# Shaping a minibinder against a polymerase beta nucleotidyltransferase domain-containing protein

The binder covers a helix, the strands beside it and nearby loops, a surface where aromatic side chains lie among charged ones. The target is a polymerase beta nucleotidyltransferase domain-containing protein from Cyanobacteriota, and the 89-residue binder meets it mainly through helices 3 and 4.

Target sequence: MAIDLQQCRDNFRQRTANQRAAREALRSQVHEAIVAAILEVVPAYPAITQIYLFGSITQPGQFRHHSDIDIAVAGTDAATYFALWRDLETAYPNQAIDLREINQPCHFADIVRQTGELIYESTGSPAQGEH

Starting binder: SRKERLIAQVAVQVKILVEAGGRGESTDAALAEIVRLIYAAIGDDDVVSMFEDKFNDLVSAFSKGLTYEEVASNADFLHQQVARKIRRS

The two are predicted to dock like this:
Amino acid sequence: MAIDLQQCRDNFRQRTANQRAAREALRSQVHEAIVAAILEVVPAYPAITQIYLFGSITQPGQFRHHSDIDIAVAGTDAATYFALWRDLETAYPNQAIDLREINQPCHFADIVRQTGELIYESTGSPAQGEH
Amino acid sequence: SRKERLIAQVAVQVKILVEAGGRGESTDAALAEIVRLIYAAIGDDDVVSMFEDKFNDLVSAFSKGLTYEEVASNADFLHQQVARKIRRS
């Protein structure tokens, strides 16, 4: 039997492209949902100054259905950190959430601030009567 | 199963950790055992280090005025997150 090697290569390329597109569609869907969940939860926590996404949720082609959603937060203390984590898990129960604090200067916090995706930042009170 | 036994052993040590912390006693032995158990289950240094930091933060909350009940509730939640990681490893 003469095997059409070009057809085999074309079929493989199409299957691979479909899988990549489906994976990216998942990442985009989860990203949109987790951003909405974060913005819904954050008003209950007035001390929060920043929230970032980092890790595979921010990286095209890297996020899988079993991936954790990596979230970094500044402006929590011991009580509010765990309360926030519970609230995020409740607001978006479809994926495990890995909530990390970036309250203190450290290499991890620097990396997150340099390479992560800023989702929320408190604006503080305007000192100059801005509109 | 092996994973479920390790999860249960972590729960025992988390209880010991919170009780010691609430009494103002050393938490070093319980924390070291938690770290050992998580490493035995997952074998990932980054995950182990992350949980070690969270358990340290958990018990330091006694110094910041959280009640025993508040710390115990957070400990139960943190144990659930450990269990989730072990089951998925």

All structures and binding effects here are computed predictions, not laboratory measurements. Each step makes substitutions in the parent, the best design so far. Residues belong to the binder unless identified as the target's.

## Step 1

Problem: Arg84 forms a salt bridge with target Glu89 and touches target Ala96, while Arg88 pairs with target Asp68 and hydrogen-bonds to the target's His66 backbone. What follows from changing Arg84 to Tyr and Arg88 to Ala in helix 4?

Solution: The pair is predicted to be damaging, so the starting design remains the parent. Neither new residue holds a steady contact, and the binder shifts. Losing both sets of polar contacts at once may be the cause.

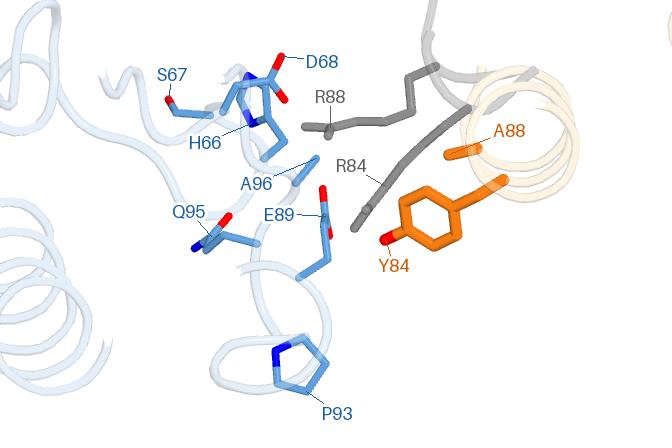
Arg84 to Tyr and Arg88 to Ala near target Asp68 and Glu89, with old side chains gray, new ones orange and target residues blue. Throughout, dashed lines are the polar contacts of just the one model drawn; the description keeps to bonds found in a majority of the models.

## Step 2

Problem: In helix 3, Ala61 grazes target Ala78 and Lys64 has no lasting target contact. How do Ala61 to Gly and Lys64 to Gln fare?

Solution: They are predicted to be strongly advantageous and are carried forward. Gly61 still only grazes the target, but Gln64 rests against target Asp77 and Ala78 and hydrogen-bonds to the latter's backbone. The amide may anchor this edge while glycine leaves room, though their contributions are not separated.

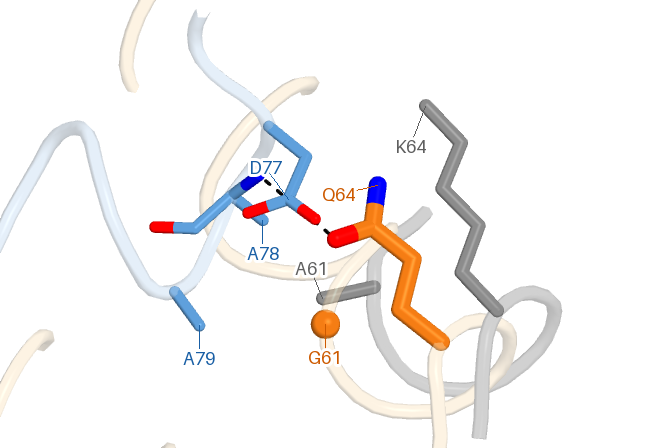
Ala61 to Gly and Lys64 to Gln beside target Asp77, Ala78 and Ala79.

## Step 3

Problem: Lys54 in helix 3 lies against target Trp85, pairs with target Asp98, and hydrogen-bonds to the target's Tyr81 and Leu99 backbone. Lys85 in helix 4 pairs with target Asp68. What happens with Lys54 to Gln and Lys85 to Ala?

Solution: The prediction is severely damaging, and the parent stays. No reliable bound arrangement emerges, so new contacts cannot be described. The target's aspartates probably need at least one of these positive partners.

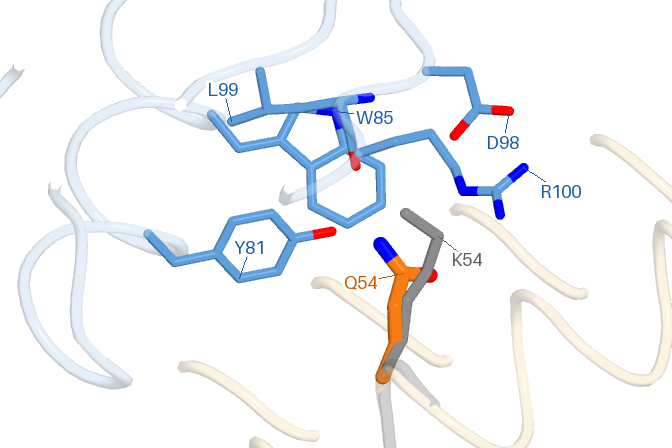
Lys54 to Gln, overlaid on the parent's pose, near target Tyr81, Trp85, Asp98 and Leu99.

## Step 4

Problem: Met50 in helix 3 leans on target Arg100, and Gln81 in helix 4 on target Trp85. What is the effect of Met50 to Arg with Gln81 to Trp?

Solution: This variant is predicted to be advantageous and becomes the parent. Arg50 forms salt bridges with target Asp70 and Asp98, which plausibly outweigh repulsion from target Arg100. Trp81 touches target Trp85 and hydrogen-bonds to target Asp98, while Asp53 gains a salt bridge to target Arg100. Either substitution could supply the benefit.

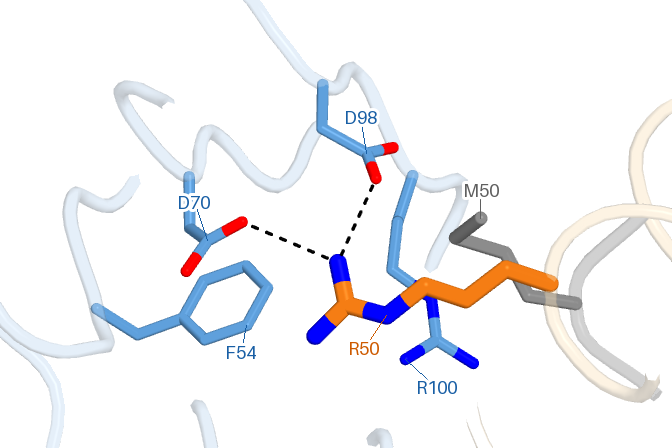
Met50 to Arg among target Asp70, Asp98 and Arg100.

## Step 5

Problem: In helix 4, Phe77 covers target Trp85, Arg86 and Glu89, while Leu78 brushes target Phe82 and Trp85. What comes of Phe77 to Arg and Leu78 to Phe?

Solution: A heavily damaging effect is predicted, and neither is kept. Arg77 pairs with target Glu89 but brings positive charge close to target Arg86, and Phe78 finds no steady contact. The salt bridge apparently cannot make up for repulsion and poorer hydrophobic packing.

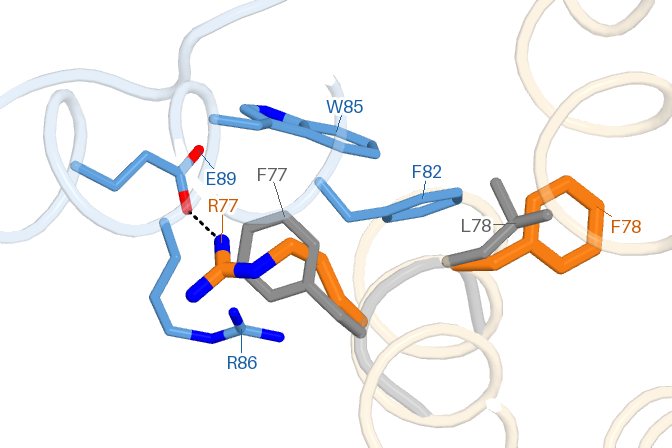
Phe77 to Arg and Leu78 to Phe facing target Phe82, Trp85, Arg86 and Glu89.

## Step 6

Problem: Asp57 in helix 3 touches target Tyr81 and sits near target Glu101. Trp81 contacts target Trp85 and Asp98. How does the design respond to Asp57 to Ile and Trp81 to Gln?

Solution: The combination is predicted to be advantageous, giving a new parent. Ile57 fits against target Ala78, Tyr81 and Glu101, while Gln81 keeps only the contact with target Trp85. Replacing repulsion between two acids with nonpolar packing likely helps, even though Asp53 loses its salt bridge. Leu78 also regains target Phe82, so the credit may be shared.

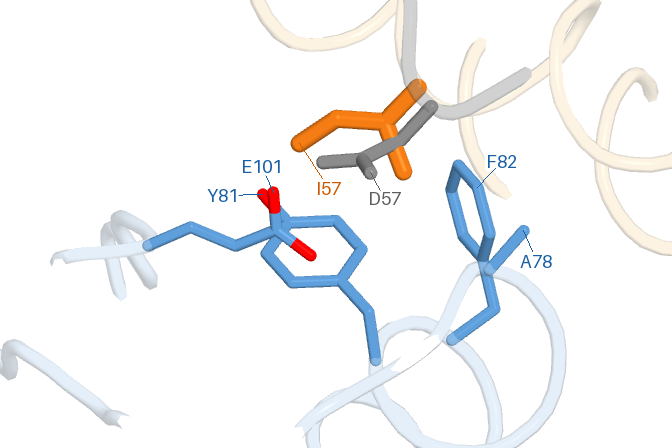
Asp57 to Ile near target Ala78, Tyr81 and Glu101.

## Step 7

Problem: Arg50 bridges target Asp70 and Asp98, and Leu58, also in helix 3, rests on target Phe82. What do Arg50 to Trp and Leu58 to Ser do?

Solution: They are predicted to be highly damaging and are dropped. Trp50 touches and hydrogen-bonds to target Asp98 but cannot form salt bridges, and Ser58 loses contact. Several contacts with target Ala78 and Ala79 also disappear. Removing charge pairing and hydrophobic cover together probably loosens helix 3.

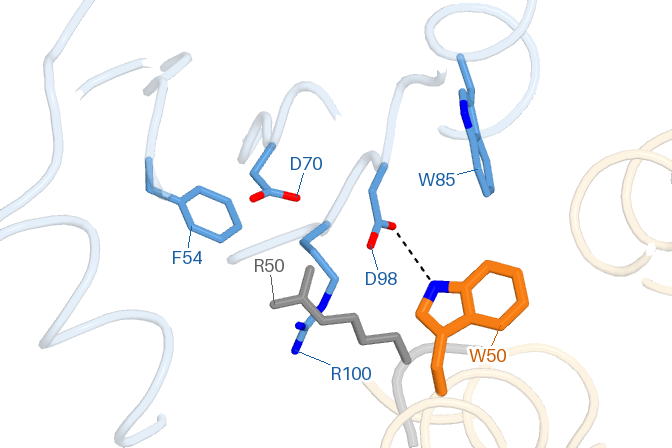
Arg50 to Trp near target Asp70, Asp98 and Arg100.

## Step 8

Problem: Gly61 skims target Ala78, whose backbone hydrogen-bonds with Gln64. What results from Gly61 to Val and Gln64 to Phe?

Solution: The change is predicted to be damaging, leaving the parent in place. Val61 meets target Ala78 and Phe64 meets target Asp77 and Ala78, but the hydrogen bond is gone. This edge seems to suit a polar bond better than added hydrophobic bulk.

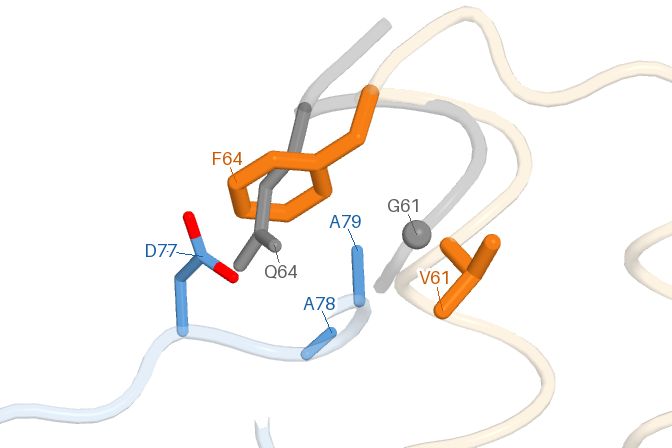
Gly61 to Val and Gln64 to Phe beside target Asp77 and Ala78.

## Step 9

Problem: Val10 in helix 1 has no steady target contact, and Leu66, in the loop between helices 3 and 4, touches target Ala79. How do Val10 to Ile and Leu66 to Glu compare?

Solution: They are predicted to be tolerated, and the parent is unchanged. Ile10 stays out of the interface, and Glu66 still touches target Ala79, suggesting that this contact does not require a hydrophobic residue.

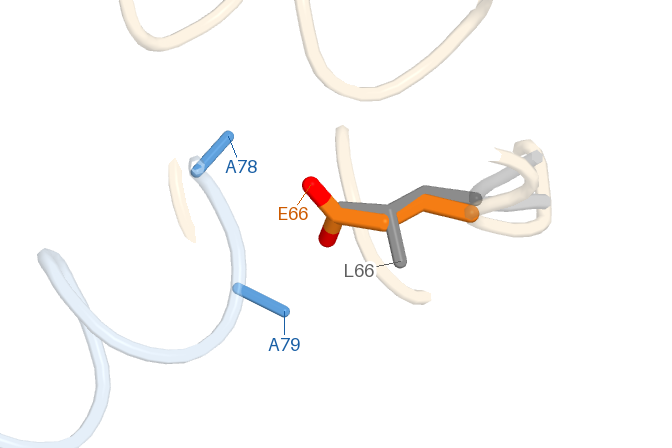
Leu66 to Glu beside target Ala78 and Ala79.

## Step 10

Problem: Phe51 in helix 3 lacks a lasting target contact, while Leu66 meets target Ala79. What about Phe51 to Tyr with Leu66 to Val?

Solution: Predicted binding hardly moves, so the pair is tolerated but not adopted. Tyr51 gains no contact, Val66 scarcely reaches target Ala79, and Arg50 loses its bridge to target Asp70. The loop contact appears to contribute little.

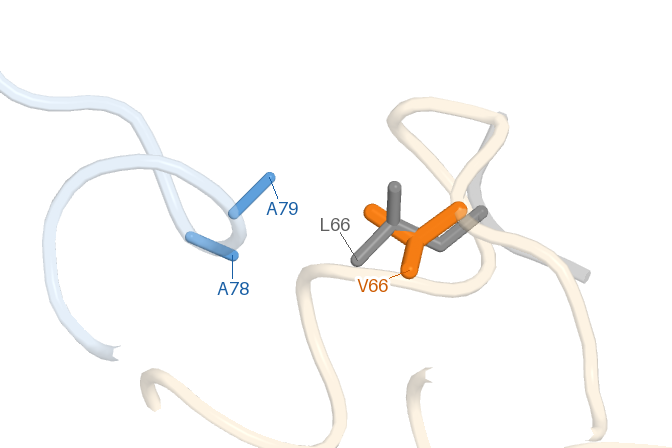
Leu66 to Val near target Ala78 and Ala79.

## Step 11

Problem: Leu17 in helix 1 makes no steady target contact, and Gln81 lies on target Trp85. What follows from Leu17 to Ile and Gln81 to Asn?

Solution: This pair is predicted to be tolerated, and the parent stands. Ile17 adds no contact, while the shorter Asn81 still reaches target Trp85, which is probably enough.

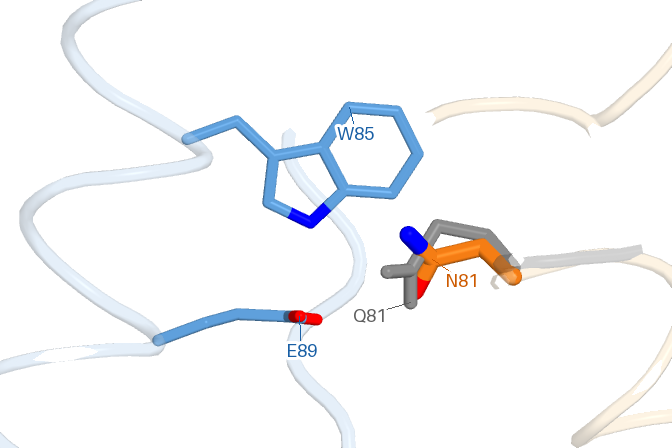
Gln81 to Asn near target Trp85 and Glu89.

## Step 12

Problem: Ser60 in helix 3 grazes target Ala78, and Leu78 contacts target Phe82 and Trp85. How do Ser60 to Val and Leu78 to Val fare?

Solution: The predicted effect is neutral, and neither is retained. Val60 has no steady contact, and Val78 holds only target Phe82, a ring that Ile57 gains and Phe77 loses. Neighbors seem able to repack around a smaller aliphatic residue.

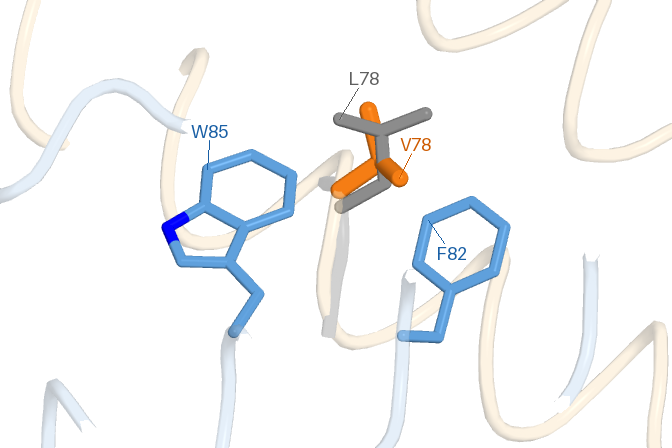
Leu78 to Val facing target Phe82 and Trp85.

## Step 13

Problem: Asn74 in helix 4 touches target Phe82 and hydrogen-bonds to target Arg86, and Arg84 pairs with target Glu89. What happens with Asn74 to Gln and Arg84 to Val?

Solution: The substitutions are predicted to be tolerated, without displacing the parent. Gln74 keeps target Phe82, but both it and Ser73 lose a hydrogen bond to target Arg86, and Val84 falls out of contact. These polar links may be worth little because water competes for them.

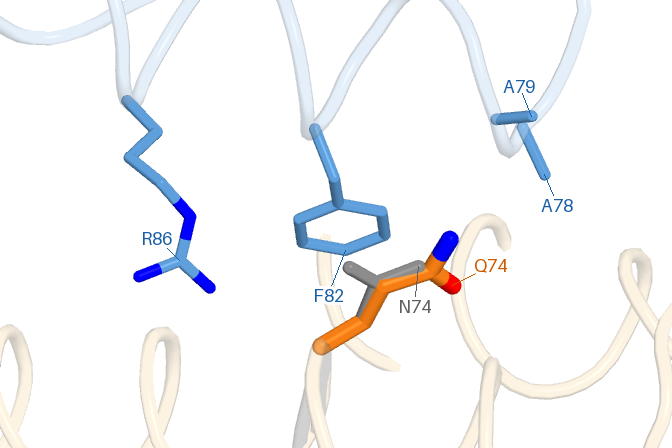
Asn74 to Gln near target Phe82 and Arg86.

## Step 14

Problem: Asp46 in helix 3 has no stable target partner, and Gln81 touches target Trp85. What is the effect of Asp46 to Arg and Gln81 to Ser?

Solution: Little change is predicted, so the parent stays. Arg46 finds no partner, and Ser81 still meets target Trp85, apparently needing little bulk. Arg50 loses target Asp70 and Phe77 loses target Phe82, at no evident cost.

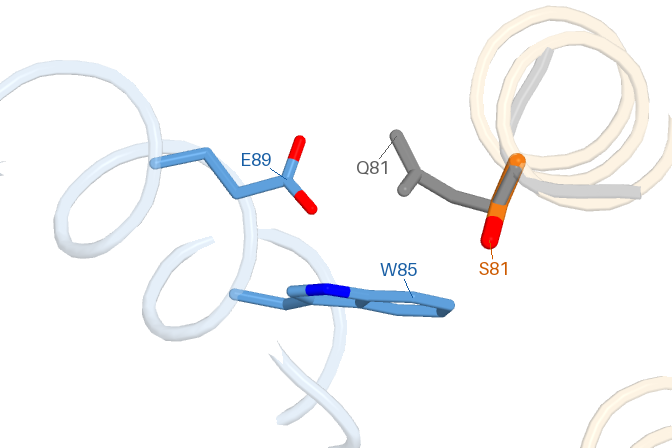
Gln81 to Ser near target Trp85 and Glu89.

## Step 15

Problem: Loop residue Thr67 has no steady target contact, while Gln81 rests on target Trp85. What if Thr67 to Ser accompanies Gln81 to Ser?

Solution: This too is predicted to be tolerated and is not carried forward. Ser67 stays uninvolved and Ser81 retains target Trp85, again suggesting that a small residue suffices.

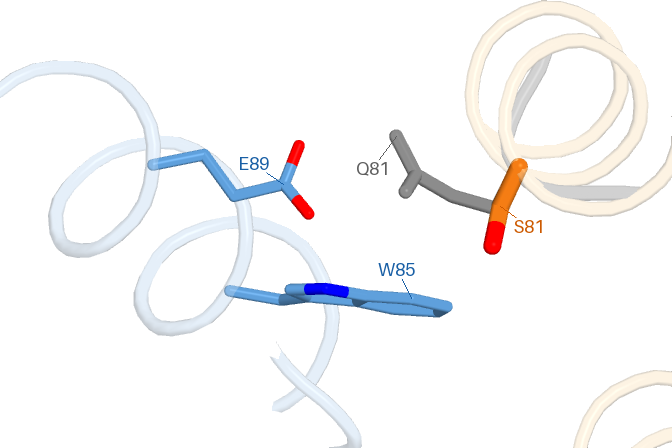
Gln81 to Ser with target Trp85 and Glu89.

## Step 16

Problem: Leu58 lies against target Phe82, and Arg84 contacts target Glu89 and Ala96. What comes of Leu58 to Ile and Arg84 to Glu?

Solution: The variant is predicted to bind about as well as the parent, which remains. Ile58 preserves the contact with target Phe82, while Glu84 has no steady partner. Tolerance of a charge reversal suggests that the Arg84 salt bridge is dispensable.

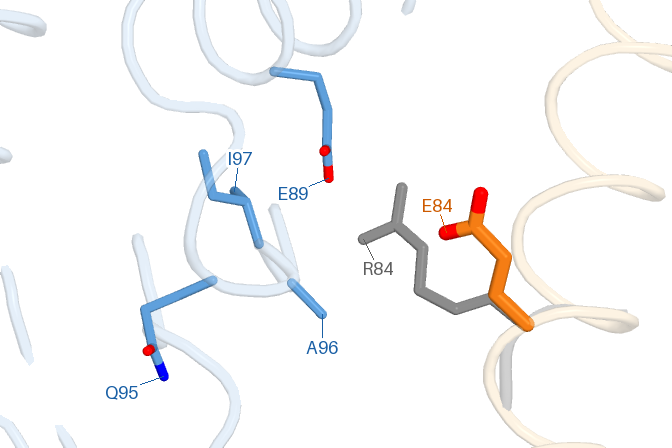
Arg84 to Glu near target Glu89 and Ala96.

## Step 17

Problem: Ser73 in helix 4 hydrogen-bonds to target Arg86 through both backbone and side chain, and Gln81 touches target Trp85. How do Ser73 to Lys and Gln81 to Ser fare?

Solution: They are predicted to be tolerated, and the parent is kept. Lys73 lies against target Arg86 despite their like charges, and Ser81 retains its contact. Packing along the lysine may offset the lost hydrogen bonds, but the contacts do not fully explain the result.

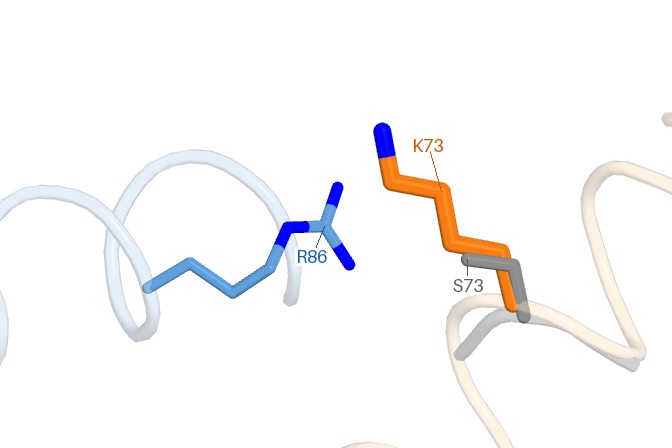
Ser73 to Lys beside target Arg86.

## What this target wants from a binder

The best design overall: SRKERLIAQVAVQVKILVEAGGRGESTDAALAEIVRLIYAAIGDDDVVSRFEDKFNILVSGFSQGLTYEEVASNADFLHQQVARKIRRS

It comes from step 6 and carries Met50 to Arg, Asp57 to Ile, Ala61 to Gly and Lys64 to Gln. Together these are predicted to be strongly advantageous over the start, with a confidently modelled interface.

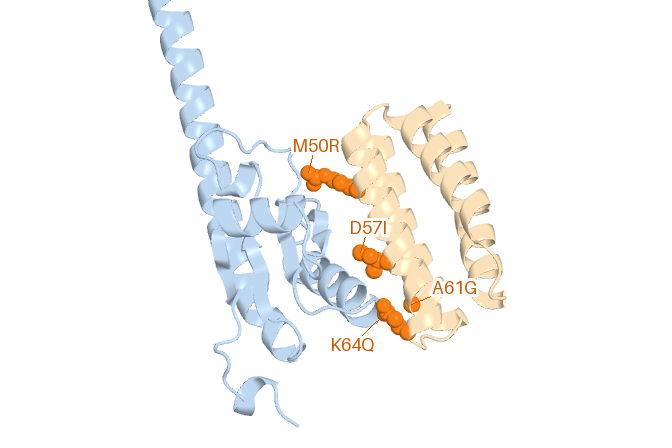
The final complex, with the target pale blue, the binder pale orange and side chains that differ from the start as orange spheres.

The predictions favor a hydrophobic center, with Ile57, Leu58, Phe77 and Leu78 covering the target's Tyr81, Phe82 and Trp85. Similar aliphatic residues fit at 58 and 78. Alongside, they favor long positive side chains at 50, 54 and 85, facing target Asp70, Asp98 and Asp68. Near target Ala78, they prefer a tiny residue at 61 combined with a hydrogen-bonding amide at 64. Binder positions 66, 73, 74, 81 and 84 appear more permissive.

Because substitutions came in pairs, these assignments are inferences. The predictions argue against an acid at 57 beside target Glu101, charged or small polar residues in the hydrophobic center, bulky nonpolar residues at 61 and 64, and removing both positive charges from either 54 and 85 or 84 and 88.